Student: Which surface does this nanobody cover on its target, a prolyl aminopeptidase from Actinomycetes?

Target: MQTDSGWVDVPHARIYWEATGNPDGFPVLYLHGGPGSSLGQGGYRKRHDPRRFLTVGLDQRGCGRSTPAAYEDLDHLHDNTTQTLVQDIEAVRKHLGIEQCIVTGAS

Starting nanobody: EVQLVESGGGLVQAGGSLRLFCAASGFTVSDYHMAWLRQAPGKRREWVALIRRSGFTTYADSVKDRFTISRDNAKNTVSLQMNSLKPEDTAIYFCARRKFVTPDLWGQGTQVTVSS

Folding the sequences together gives this model.
């Protein structure tokens, strides 16, 4: 089982991603919970069999290892958060060469 | 000894086409996900196209429907057909082998310059 991580550039931010499991497995993208959260210690990876899935996590804008932190972004904390999140997910998905994926969240 | 060598770059007028080639030695291209990336002056290297071991292809939004990645297993090459070229496509283009989801082997790059 392999792991990798990096960043993808999007308007006004760099979004941290990490991937584990099978590069040919079914892609699953995990979204951590709301503001102030992050991918943490990677417990979300246990949800899916690494032999069958490619499990990807990202730190949402202003969170975790994504930059800038929420308190550093003067004018980009505005109400368009859902649309921006979708765009960031799309940027990560395309960066990794994933055509379709299941998006999951914290329960 | 593993190596990737890109070729086919050059100067082309906007709206034109180019085909880039990537020759692999020391490994079989169909055993890996293979990719094209590009780097424009003053910008970070960005992903352009991917062909998976299965043959499935994906593209960055900026090149979708204009660029086509393909693989010739008999020649052990990967190619990128670039159509409807724009000045924004000007960059050094790199062929890469992916170990998992990030590259572990790169070519030297080939320059593509698109004039308006």
């Amino acid at each position: 089982m392999q792991t990798d991580s990096g960043w993808v550039d999007v308007p006004h931010a760099r979004i941290y991603w990490e991937a584990t499991g099978n590069p040919d497995g079914f892609p699953v993208l995990y979204l951590h919970g709301g503001p102030g959260s992050s991918l943490g210690q990677g417990g979300y990876r246990k949800r899916h069999d690494p032999r069958r899935f490619l499990t990807v996590g990202l730190d949402q804008r202003g969170c975790g290892r994504s930059t800038p932190a929420a308190y550093e972004d003067l004018d980009h904390l505005h109400d368009n958060t859902t649309q921006t999140l979708v765009q960031d997910i799309e940027a990560v998905r395309k960066h990794l060469g994933i055509e379709q994926c299941i998006v999951t969240g914290a329960s | 000894e593993v190596q990737l060598v890109e070729s086919g770059g050059g100067l082309v007028q906007a709206g034109g086409s180019l085909r880039l080639f990537c020759a692999a030695s020391g490994f079989t291209v169909s055993d890996y996900h293979m990719a094209w990336l590009r780097q424009a002056p003053g910008k970070r290297r960005e992903w352009v196209a991917l062909i998976r071991r299965s043959g499935f292809t994906t593209y960055a939004d900026s090149v979708k429907d204009r660029f086509t990645i393909s693989r010739d297993n008999a020649k052990n090459t990967v190619s990128l057909q670039m159509n409807s070229l724009k000045p924004e496509d000007t960059a050094i283009y790199f062929c890469a082998r992916r170990k998992f989801v990030t590259p572990d082997l790169w070519g030297q790059g080939t320059q593509v310059t698109v004039s308006s």

Tutor: It covers the target's strand residues Asp4, Trp17 and Ala19, the loop around Pro23 and Asp24, and a helix end and loop from Lys94 to Glu99. Nanobody numbering is sequential. Every structure and binding verdict here comes from computation, not measurement. Each mutant is compared with the parent, the best design so far.

Student: Are Thr58 to Ser and Val101 to Thr, together, beneficial, detrimental or neutral?

Tutor: Strongly detrimental, by prediction. In the parent, CDR2's Thr58 hydrogen-bonds to the target's Gly97 backbone, and CDR3's Val101 rests against target Asp4, Trp17, Ala19 and Leu96. The mutant cannot be placed reliably. A hydroxyl may suit that largely nonpolar patch poorly, but neither change is isolated.

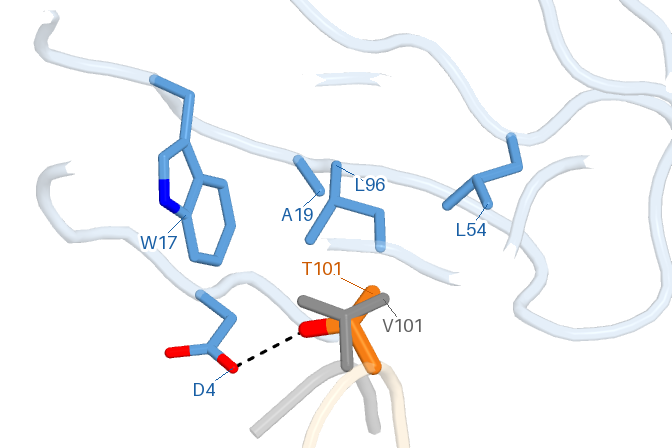
Val101 to Thr near target Trp17, Ala19 and Leu96, with the old side chain gray, the new orange and the target blue. The close-ups each come from a single predicted structure, whose polar contacts are dashed; a bond that most other predictions lack is treated as absent in the text.

Student: Is Thr58 to Asp deleterious to binding?

Tutor: Yes, it is predicted to be. No dependable pose emerges. A carboxylate may be unwelcome beside the target's Gly97 backbone and acidic Glu99.

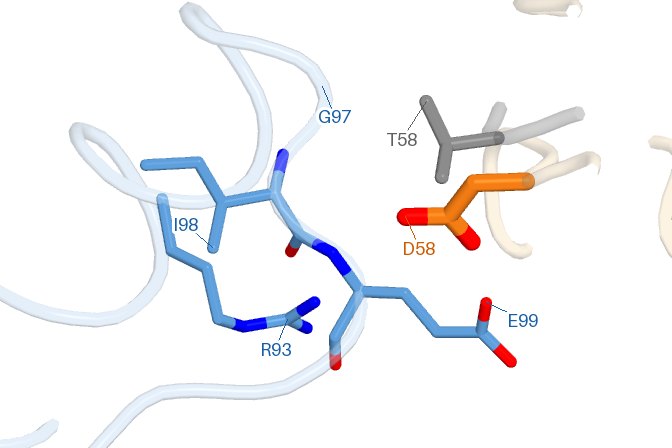
Thr58 to Asp near target Gly97 and Glu99.

Student: Do His33 to Asn and Thr102 to Asn gain affinity?

Tutor: Yes, predicted affinity improves, and this becomes the parent. In CDR1, Asn33 keeps histidine's hydrogen bond to target Asp24. In CDR3, Asn102 still touches target Asp4 and Trp17, but trades a side-chain hydrogen bond with Asp4 for one to the target's Ser5 backbone. The binder's Val101 backbone also gains a bond to Asp4.

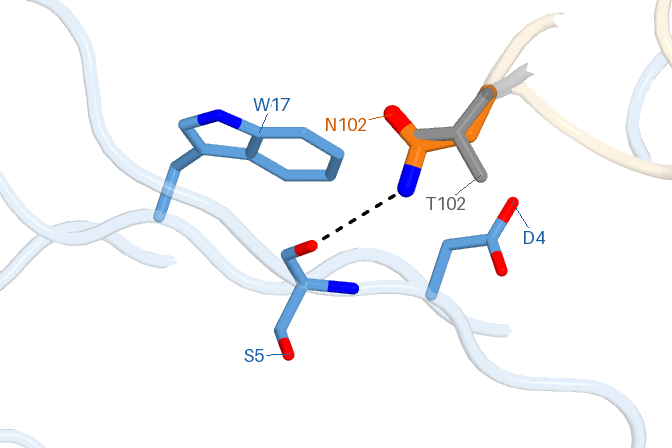
Thr102 to Asn near target Asp4, Ser5 and Trp17.

Student: Which label fits Phe100 to Tyr with Asn102 to Thr?

Tutor: Detrimental, as modelled. CDR3's Tyr100 adds hydrogen bonds to the backbone of target Gln2, Thr20 and Gly21, but leaves Leu54. Thr102 loses the bond to target Ser5, and the binder's backbone bonds to Asp4 disappear.

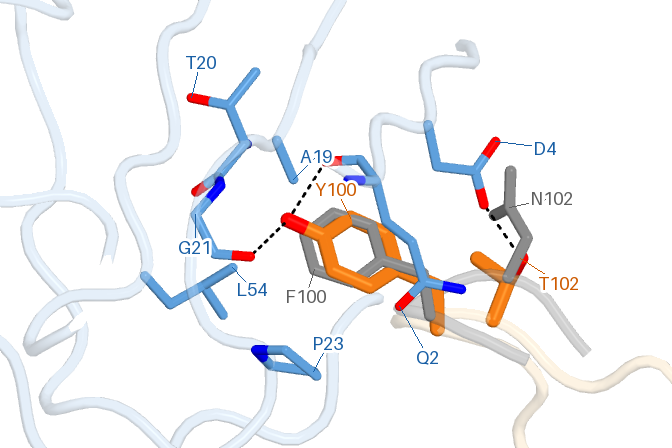
Phe100 to Tyr and Asn102 to Thr, with target Gln2, Asp4 and Gly21.

Student: Is Val29 to Ile with Asn102 to Thr deleterious?

Tutor: Yes, by prediction. CDR1's position 29 makes no consistent target contact with either side chain, so suspicion falls on Thr102, which again lacks the bond to target Ser5.

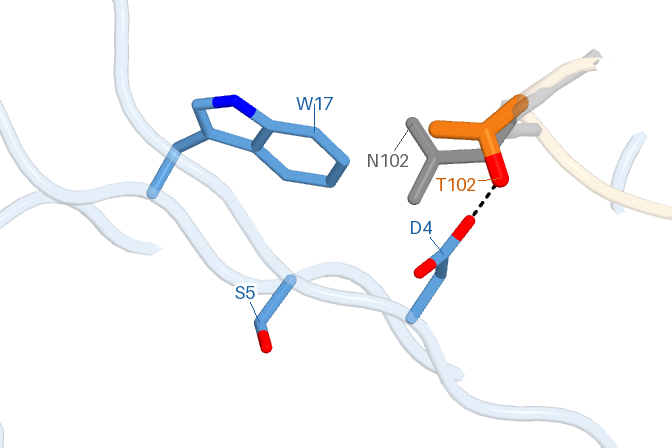
Asn102 to Thr near target Asp4, Ser5 and Trp17.

Student: Does Asn102 to Thr alone gain affinity?

Tutor: No, it reduces computed affinity. The bond to target Ser5 goes, as do the binder's bonds from Val101 to Asp4 and Thr58 to Gly97. This isolates asparagine's advantage: its longer amide probably reaches the target strand while keeping CDR3 aligned.

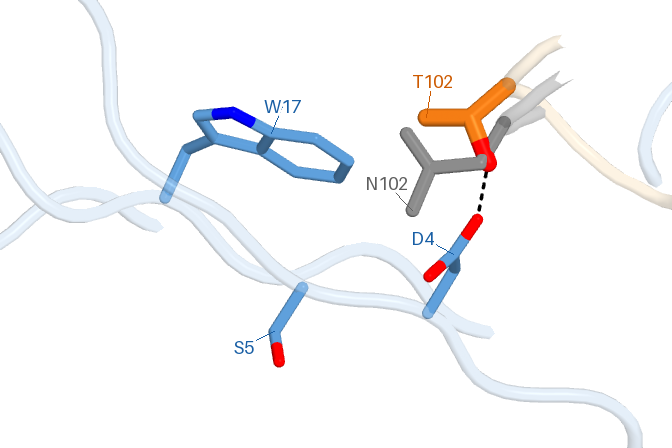
Asn102 to Thr beside target Asp4, Ser5 and Trp17.

Student: How would you label Arg52 to Lys with Phe100 to Tyr?

Tutor: Detrimental, the prediction says. CDR2's Arg52 bonds to the target's Asp24 backbone, whereas Lys52 only grazes that loop. Tyr100 gains bonds to the target backbone but loses Ala19 and Leu54. The two effects cannot be separated here.

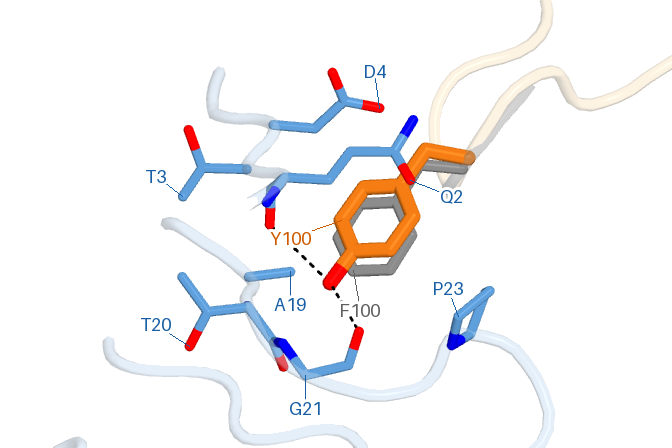
Phe100 to Tyr near target Gln2, Thr20 and Gly21.

Student: Is Val101 to Arg deleterious?

Tutor: Yes, severely so in the prediction, with no trustworthy pose. Valine nestles among target Trp17, Ala19, Leu54 and Leu96, where a long, charged side chain probably finds neither room nor enough water.

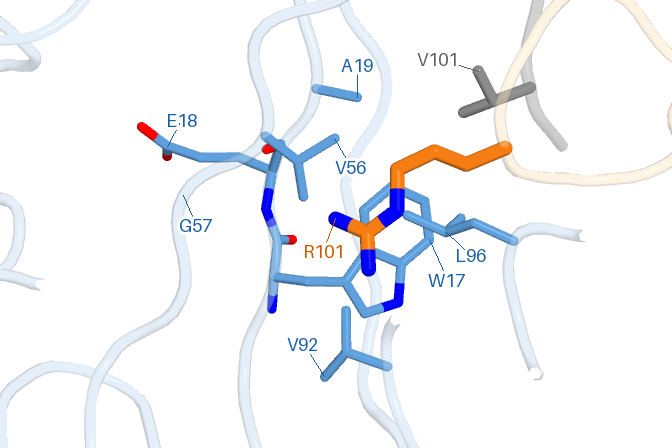
Val101 to Arg laid onto the parent's pose, near target Trp17, Ala19 and Leu96.

Student: Do Phe100 to Val and Val101 to Leu raise affinity?

Tutor: No, expected affinity falls sharply, and the binder's placement is uncertain. Valine presumably cannot match the ring's broad contact with target Gln2 to Asp4 and Ala19 to Gly21, while leucine may crowd the neighbouring pocket.

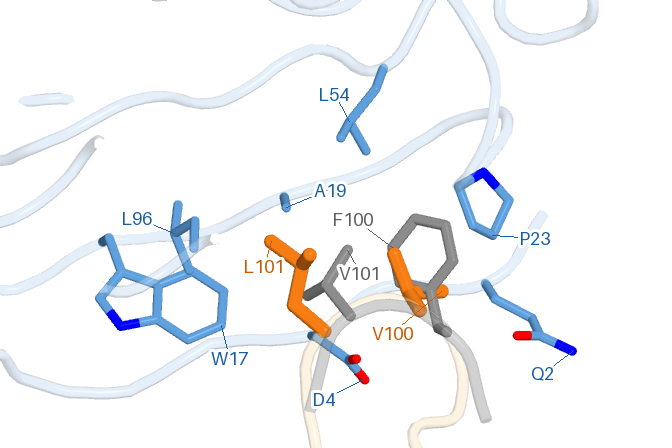
Phe100 to Val and Val101 to Leu, with target Trp17, Ala19 and Pro23.

Student: Choose a label for Arg52 to Lys with Arg98 to Phe.

Tutor: Strongly detrimental, as computed, with no settled pose. CDR3's Arg98 hydrogen-bonds to the target's Leu96 backbone, which a phenyl ring cannot do. That is a plausible cause, though untested alone.

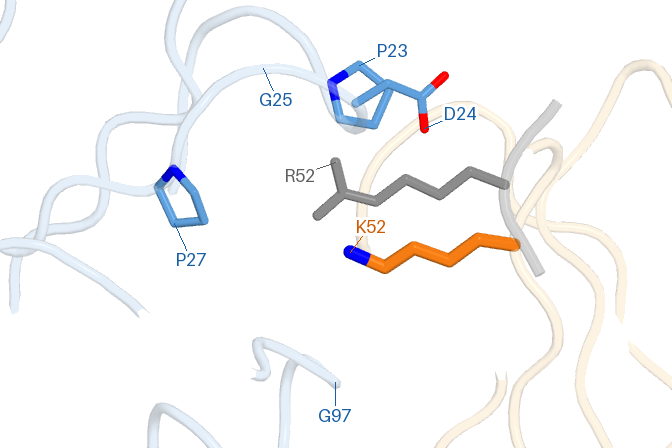
Arg52 to Lys near target Pro23, Asp24 and Gly25.

Student: Is Thr58 to Asn with Asn102 to Thr deleterious?

Tutor: Yes, in the model. Asn58 bonds to target Glu99 instead of the Gly97 backbone. Thr102 loses target Ser5 and is unfavourable by itself, so Asn58's effect is unclear.

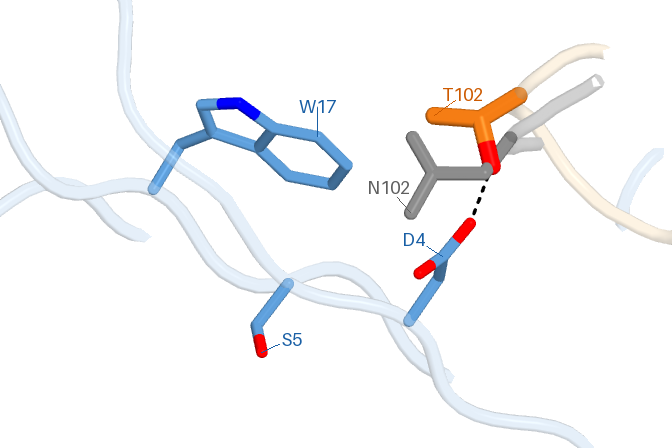
Asn102 to Thr with target Asp4, Ser5 and Trp17.

Student: Do Phe100 to Tyr and Asn102 to Val gain affinity?

Tutor: No, predicted affinity drops. Tyr100 adds its hydrogen bonds, but Val102, lacking a polar side chain, touches only target Trp17. Losing the bonds to target Asp4 and Ser5 may outweigh anything tyrosine offers.

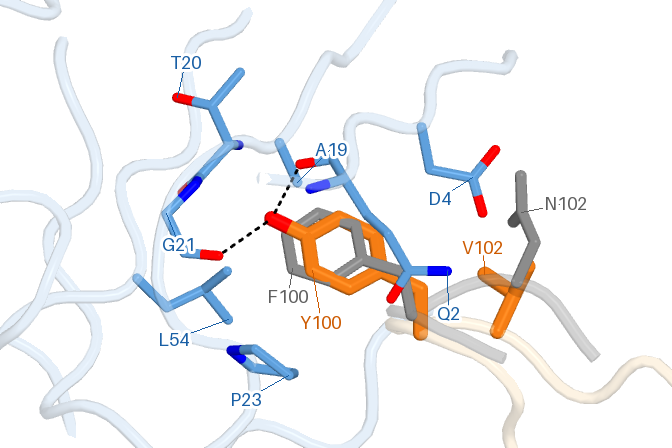
Phe100 to Tyr and Asn102 to Val, with target Gln2, Asp4 and Gly21.

Student: Are Asn33 to Asp and Leu50 to Pro beneficial, detrimental or neutral?

Tutor: About neutral, by prediction, so the parent stays. Asp33 gives up the bond to target Asp24, and CDR2's position 50 only brushes the target around Gly97 either way. The contacts do not explain why the lost bond costs so little.

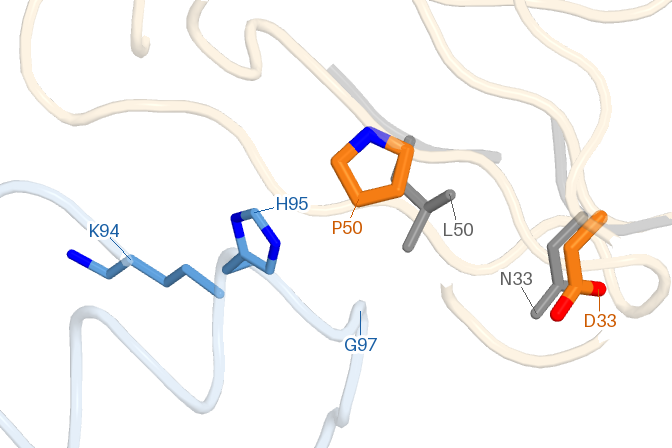
Leu50 to Pro and Asn33 to Asp, with the parent laid onto the new pose, and target Lys94, His95 and Gly97.

Student: Is Phe100 to Val with Val101 to Lys deleterious?

Tutor: Yes, the predicted loss is large, and no credible pose remains. Removing the ring and bringing a charge to the patch around target Trp17 and Leu96 could each contribute.

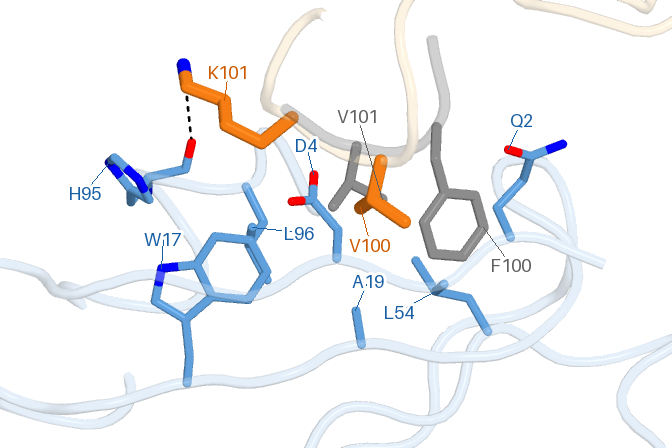
Phe100 to Val and Val101 to Lys, with target Trp17, Leu54 and Leu96.

Student: Do Asn33 to Ile and Phe100 to Tyr gain affinity?

Tutor: Yes, modelled affinity improves, and both pass into the parent. Ile33 exchanges the bond to target Asp24 for nonpolar contact with Pro23. Tyr100 bonds to the target's Gln2 and Gly21 backbone, while binder Arg52 and Arg53 gain bonds to target Gly25 and Asp24. Tyrosine also appears in losing mutants, so its value may depend on its companions.

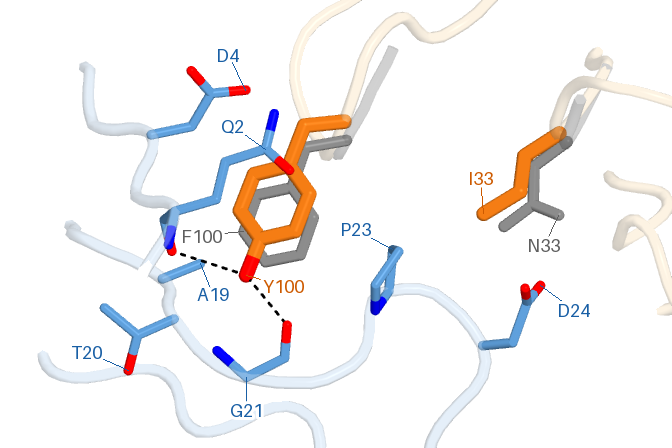
Asn33 to Ile and Phe100 to Tyr, with target Gln2, Gly21, Pro23 and Asp24.

Student: Which label fits Arg52 to Lys alone?

Tutor: Beneficial, by prediction, making this the parent. Both side chains touch target Asp24 and bond to the backbone of Asp24 and Gly25, so the contacts do not explain the gain.

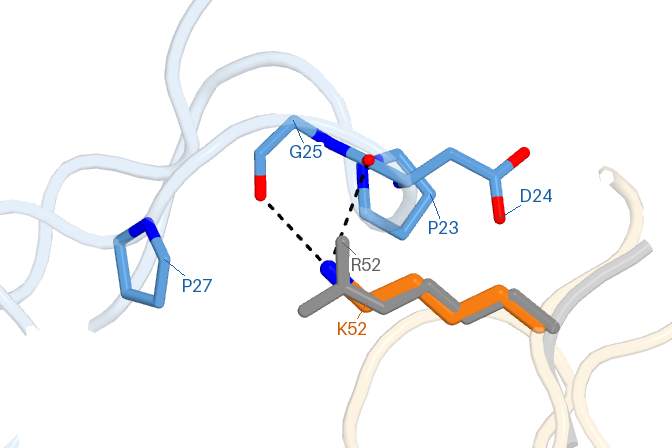
Arg52 to Lys beside target Asp24 and Gly25.

Student: Which design is best overall?

Tutor: The one carrying His33 to Ile, Arg52 to Lys, Phe100 to Tyr and Thr102 to Asn. It is predicted to be far better than the start, with moderate confidence in its interface.

Its sequence: EVQLVESGGGLVQAGGSLRLFCAASGFTVSDYIMAWLRQAPGKRREWVALIKRSGFTTYADSVKDRFTISRDNAKNTVSLQMNSLKPEDTAIYFCARRKYVNPDLWGQGTQVTVSS

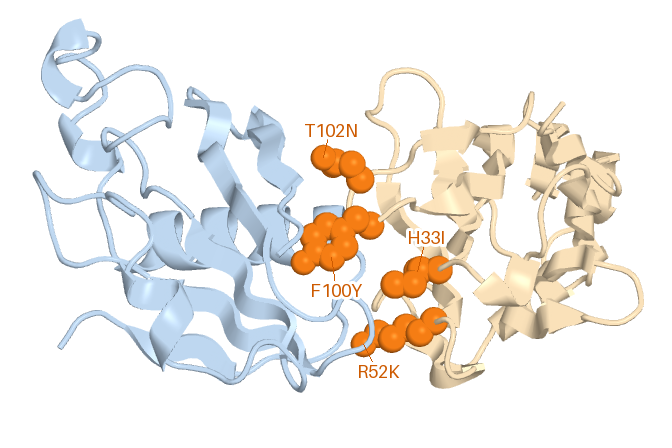
The whole final complex, with the target pale blue, the binder pale orange and the changed side chains as orange spheres.

Student: So what does this target want from a binder?

Tutor: The predictions favor a closely fitted CDR3: an aromatic ring at 100, compact, nonpolar valine at 101 against target Trp17 and Ala19, and asparagine at 102 reaching target Ser5. At the target's Pro23 to Gly25 loop, they favor Ile33 paired with Tyr100 and, in that setting, Lys52. They also favor keeping binder Thr58 and probably Arg98, which bond to the target backbone at Gly97 and Leu96. They argue against a long, charged residue at 101, aspartate at 58, threonine at 102 and, less certainly, losing the ring at 100.